Fitting an antibody to a DUF1413 domain

The target is a DUF1413 domain-containing protein from Thioclava: MTLTDTLHHFTNRLTGHPQGPFHLHDIYGPQWAAFSVEDKLRLGRDFLIHVRQGAIPQVHDSGQSDLQGRVFVKG

The starting binder is an antibody Fv: VH: EVQLQQSGTVLARPGTSVKMSCKASGYTFTESFIHWVKQRPGQGLEWIGSIYVGNGVTNYKQKFKGKAKLTAVTSASTAYMEVNSLTNEDSAVYYCTRGTFLSPSDYWGQGTLVTVSA VL: DIQMTQTTSSLSASLGDRVTIGCRASQDIEVFLNWYQQKPDGAVRLLIYYADYLASGVPSRFSGSGSGTHFSLTISNLEQEDIGTYFCHQLDNPPFTFGSGTKLEIK

Predicted starting complex, target first:
Amino acid sequence: MTLTDTLHHFTNRLTGHPQGPFHLHDIYGPQWAAFSVEDKLRLGRDFLIHVRQGAIPQVHDSGQSDLQGRVFVKG
Amino acid sequence: EVQLQQSGTVLARPGTSVKMSCKASGYTFTESFIHWVKQRPGQGLEWIGSIYVGNGVTNYKQKFKGKAKLTAVTSASTAYMEVNSLTNEDSAVYYCTRGTFLSPSDYWGQGTLVTVSA
Amino acid sequence: DIQMTQTTSSLSASLGDRVTIGCRASQDIEVFLNWYQQKPDGAVRLLIYYADYLASGVPSRFSGSGSGTHFSLTISNLEQEDIGTYFCHQLDNPPFTFGSGTKLEIK
């Protein structure tokens, strides 16, 4: 699986995801387990930057993390 | 290969406007930010603003709001910056740089020199 | 606005040296900091992103570290081609500000 394929899956899954709080792994689903720790961190950091800069306007950063990672909110 | 090709040197009079371009190639333009950065002679880099090409959302440093305008034409794979009401303080090299998913701000244009003189 | 401070404006070093350049943020920016090199001809290159990730094609003698408010760029085994000015840049919140730069010269 390439990171480009992951981006396409992310976009499609986010569109259909319910409103409310979520973690990045909720959108990636089973594919998340296949990523290395390094790739998971890079994906999370990059997603946060895209949210903060307005690339994904239906999502905002809650500013909070829990044991499963950073919490985002689909509005 | 990824390229950002910027428009050529501008010699301008005070009080006029300049519109410069940043033509992108080698990647999916609509899935990117384009950031613009100012550098006066012998000085550091100053972030002006950004545009996310896919939805047109812009962010500006406060001093550039109303001074600089960022746009993009997706069919031409080109981002633009217009700077109005030029003064000597606008004489600078202006860079564009892209940011994409998992490739943050990794490619820069060659810069556009703007010289404002009476 | 988040202020980015590079207290060392210029630095002289010898070939083969290990050089460390610091950068301080005026507030917690987590890991959202990049390092750039500007060559004497004006060309700008990404070296390190998100504090410690090495950018594609950048020699492994470059490394980054830090989080929160204190960050550093280390160049091991300094080479002639490393001449230039090094900028930190925060990506946490707009306006996305740069440090003032640290000019590196070879003795």

The site centres on a target helix running through R42, D46, I49, H50 and Q53, flanked by a second helix around L7 and loop residues such as A55 and R70. Binder residues are labelled heavy or light and numbered sequentially along each chain; unlabelled residues are the target's. All structures and outcomes here are computed, not measured. Each candidate is compared with the best design so far, the parent sequence.

The first candidate is heavy V53I + light Y53D + light N93K. Only light Y53, in CDR-L2, has steady contacts, lying against E38, R42 and R45 and hydrogen bonding to the E38 backbone. The candidate underperforms in silico. Its placement is uncertain, and no single swap can be blamed.

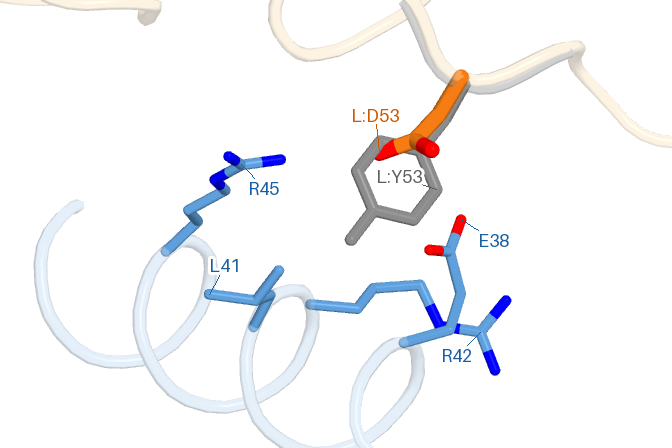
Light Y53D overlaid on the parent's pose near E38, R42 and R45, with the old side chain gray, the new one orange and target residues blue. Here and below, any dashes link polar atoms that lie close in one sampled model; the text counts only contacts that most of the models share.

Next comes light F32N + light Y53F. Light F32, in CDR-L1, covers R45, L48 and I49, while light Y53 holds its bond to E38. This pair underperforms by a wide margin, with no reliable docking. Trading an aromatic ring for a small amide over a greasy patch is a plausible cause, though the swaps are not separated.

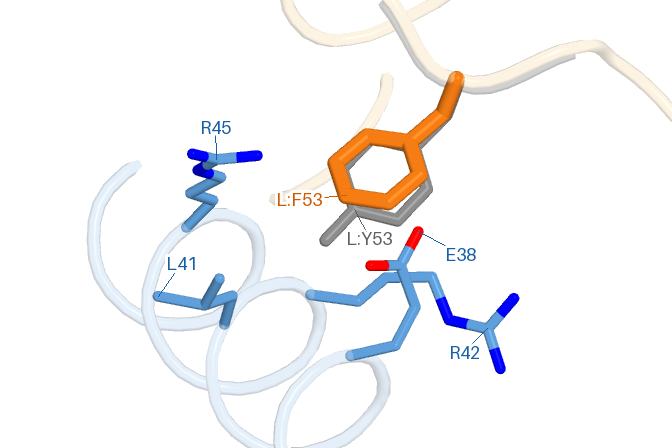
Light Y53F overlaid on the parent's pose beside E38, R42 and R45.

Light F96M changes a CDR-L3 ring that rests on Q53. Alone, it underperforms badly, and the complex becomes uncertain. Methionine is also hydrophobic, so the flat, rigid shape of phenylalanine probably matters, either against Q53 or in supporting the neighbouring loops.

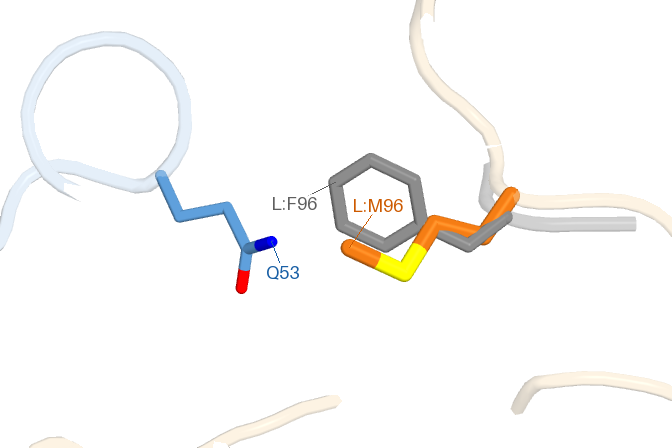
Light F96M overlaid on the parent's pose next to Q53.

Another candidate combines heavy L102G + light E30D + light L91D. Heavy L102, in CDR-H3, contacts L3, R42, L43 and D46; light E30 forms a salt bridge with R70; light L91 grazes I49 and Q53. It underperforms heavily and yields no trustworthy structure. A charge placed beside hydrophobic I49 may be costly, but that is only a guess.

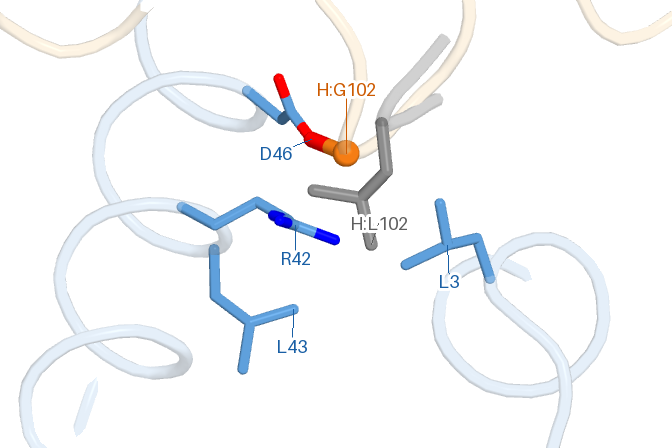
Heavy L102G with L3, R42, L43 and D46.

Heavy G99Q + heavy L102G + light Y53D alters a CDR-H3 glycine with no steady contact, the leucine over L43 and the tyrosine by E38. It strongly outperforms in silico and becomes the parent sequence. Heavy Q99 hydrogen bonds to Q53, heavy G102 keeps the backbone bond to D46, and heavy F101 now also reaches F10 and F47. Light D53 only brushes R42 and R45, and light D52 loses its salt bridge to R45. Perhaps the new bond and a less bulky loop let heavy F101 settle between the helices.

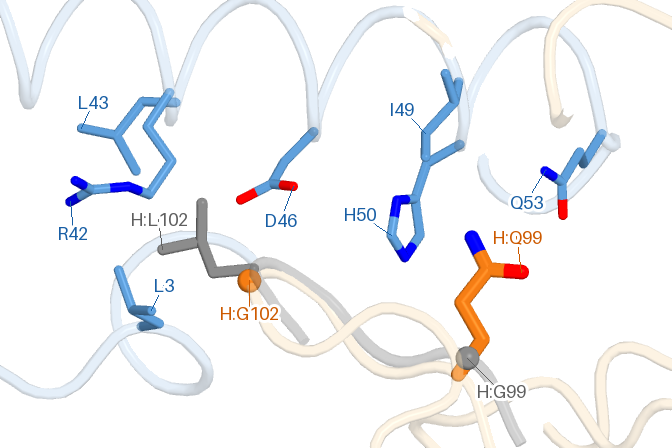
Heavy L102G and heavy G99Q amid target residues including L43, D46, H50 and Q53.

Light E30D shortens the acid paired with R70. The result is about level with the parent sequence, which stays. The salt bridge disappears, so it seems dispensable. This also makes light L91D the likeliest culprit in the earlier candidate that included both.

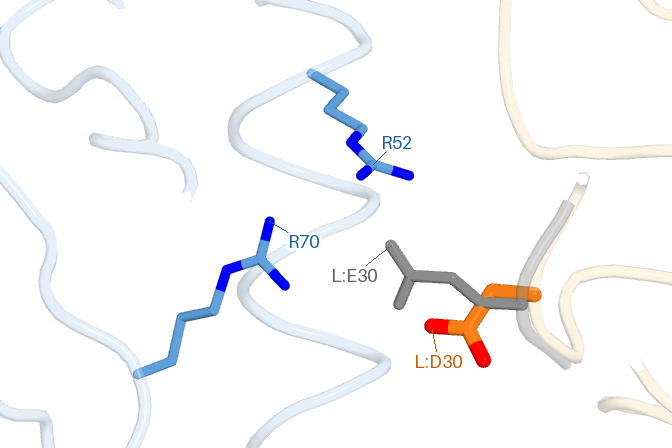
Light E30D near R52 and R70.

In heavy F101E + heavy G102V + light D53Q, the main contact at stake is heavy F101, nestled among T6, L7, F10, L43, D46, F47 and H50. Heavy G102 bonds to D46, and light D53 skims R42 and R45. The candidate underperforms severely, without a dependable pose. An acid in a largely nonpolar pocket beside D46 is the natural suspect, though valine could also crowd the loop.

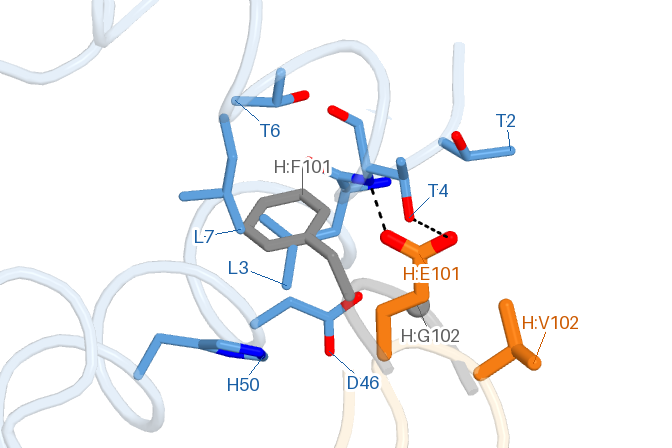
Heavy F101E and heavy G102V near L3, L7, D46 and H50.

Heavy F33Y + heavy F101D + light Y50H changes that same pocket ring, the CDR-H1 ring on H50, Q53 and A55, and the CDR-L2 tyrosine that lies along R45 and I49 and bonds to D46. It underperforms by a long way, and the model cannot place it with confidence. An acid at heavy 101 again accompanies a large drop, although the other swaps may contribute.

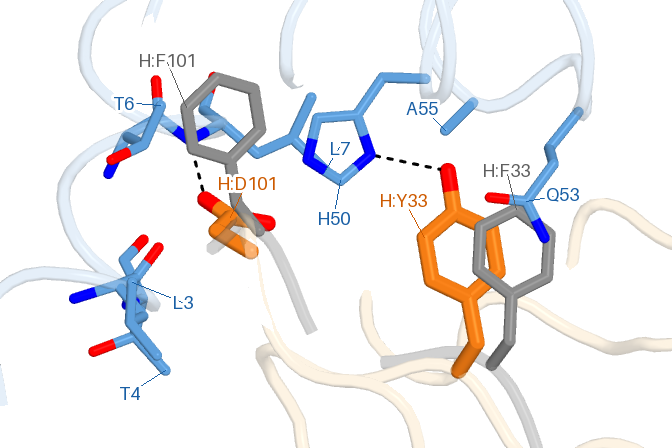
Heavy F101D and heavy F33Y near L7, H50, Q53 and A55.

Heavy S103A + light E30D pairs a CDR-H3 serine lacking steady contacts with the partner of R70. It roughly ties the parent sequence and is set aside. Neither new residue engages the target, suggesting again that the bridge adds little.

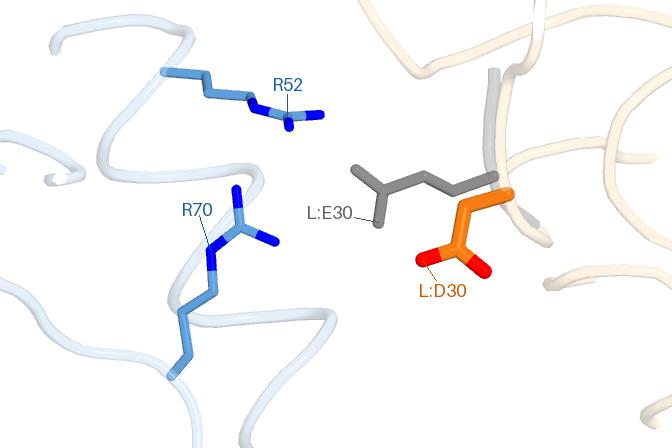
Light E30D beside R52 and R70.

Heavy T28N + heavy V53I + light E30D changes that acid along with CDR-H1 and CDR-H2 positions that have no steady contact. Performance is essentially unchanged, so nothing carries forward. None of the new side chains holds onto the target, which may explain the tolerance.

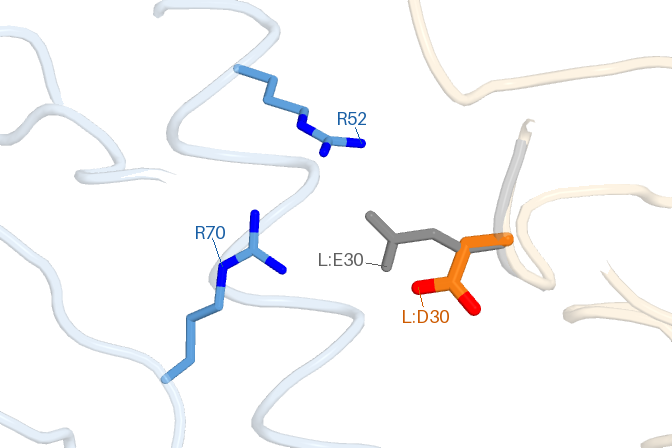
Light E30D with target residues R52 and R70.

Now consider heavy V57P + light Y49K + light D92N. Heavy V57 lightly touches Q53 and G54, framework residue light Y49 leans on and bonds to R42, and light D92 forms a salt bridge with R52. The candidate comes out about even, and the parent sequence stands. The proline rests on G54, the lysine makes no steady contact, and the asparagine hydrogen bonds to R52. Heavy N55 and heavy N59 lose their bonds to the target backbone. These changes may offset one another, or each may be minor.

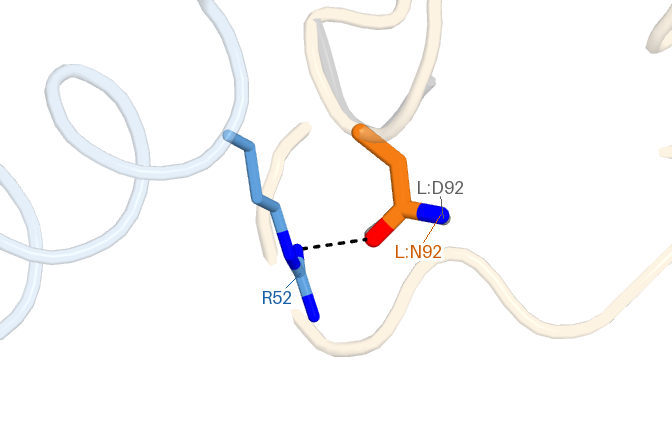
Light D92N next to R52.

Light D53Y restores the original tyrosine where aspartate makes glancing contact with R42 and R45. It makes no clear difference and is not kept. The ring lies against E38 and R42, while light Y49 loses its hydrogen bond to R42. Since either residue serves, the earlier leap probably came from the heavy G99Q + heavy L102G pair.

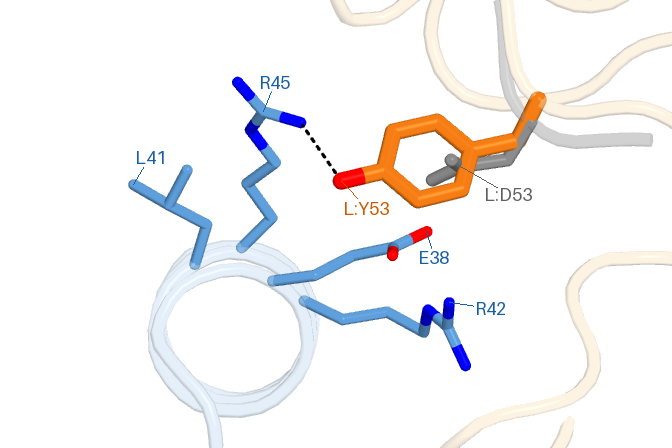
Light D53Y beside E38, R42 and R45.

Heavy E31G + heavy F33I + heavy G102L replaces a CDR-H1 glutamate bonded to H8, the ring over H50, Q53 and A55, and the glycine bonded to D46. It underperforms sharply. Heavy G31 loses H8 and heavy I33 retains only Q53, while heavy L102 regains its old contacts. The thinner CDR-H1 coverage, the returning bulk in CDR-H3, or both could be responsible.

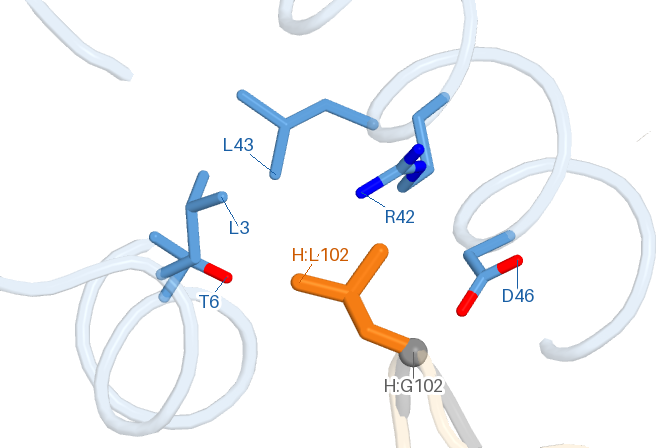
Heavy G102L among L3, T6, R42, L43 and D46.

Light N93K + light P94I changes adjacent CDR-L3 residues, neither in steady contact with the target. This one outperforms in silico and takes over as the parent sequence. The lysine sits near the like-charged R52 and the isoleucine makes no lasting contact, so the contacts do not explain the gain. Removing proline might alter the loop's shape.

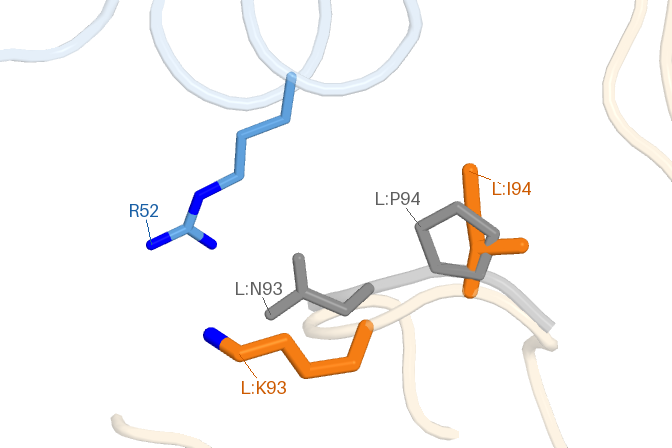
Light N93K and light P94I near R52.

Light Y49E replaces the framework tyrosine, which by now only skirts R42. It outperforms the parent sequence and is kept. The glutamate forms a salt bridge with R42, and light K93 no longer sits close to R52. Charge pairing likely outweighs the acid's proximity to D46 and some lost contact between light Y50 and D46. The earlier lysine at this position offered no such pairing.

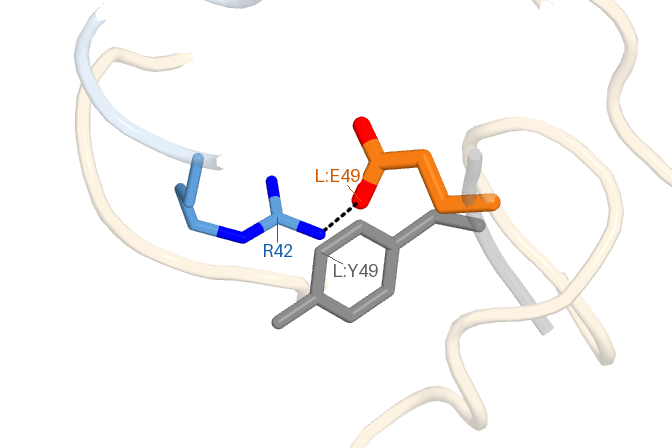
Light Y49E beside R42.

The best design overall carries heavy G99Q + heavy L102G + light Y49E + light Y53D + light N93K + light P94I. It far outperforms the start in silico, with a confidently predicted interface: VH: EVQLQQSGTVLARPGTSVKMSCKASGYTFTESFIHWVKQRPGQGLEWIGSIYVGNGVTNYKQKFKGKAKLTAVTSASTAYMEVNSLTNEDSAVYYCTRQTFGSPSDYWGQGTLVTVSA VL: DIQMTQTTSSLSASLGDRVTIGCRASQDIEVFLNWYQQKPDGAVRLLIEYADDLASGVPSRFSGSGSGTHFSLTISNLEQEDIGTYFCHQLDKIPFTFGSGTKLEIK

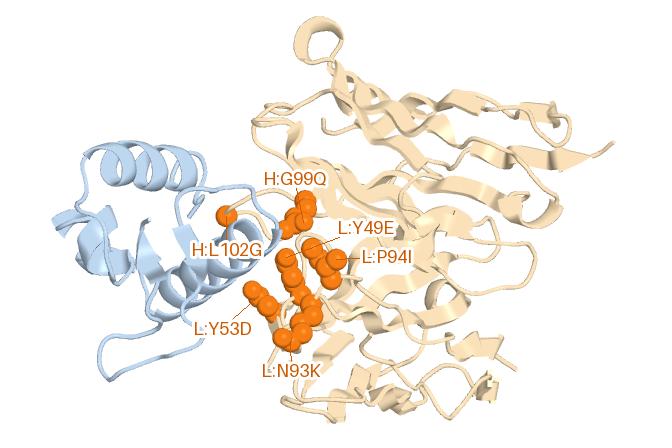
The final complex, with the target pale blue, the binder pale orange and the changed side chains as orange spheres.

The predictions favor aromatic rings at the heart of this interface: heavy F101 between the helices, heavy F33 over H50 and A55, light F32 and light Y50 along R45 and I49, and light F96 on Q53. Only light F96 was tested alone. They also favor glutamine at heavy 99, bonding to Q53, together with glycine at heavy 102, whose backbone bonds to D46. R42 suits an acid at light 49; light D53 also pairs with it in the final model, though tyrosine did about as well there when tested. Light K93 and light I94 help as a pair for unclear reasons, while the bridge to R70 looks optional. The changes to avoid are methionine at light 96 and, on less direct evidence, acids at heavy 101 or light 91 and smaller side chains in place of the central rings.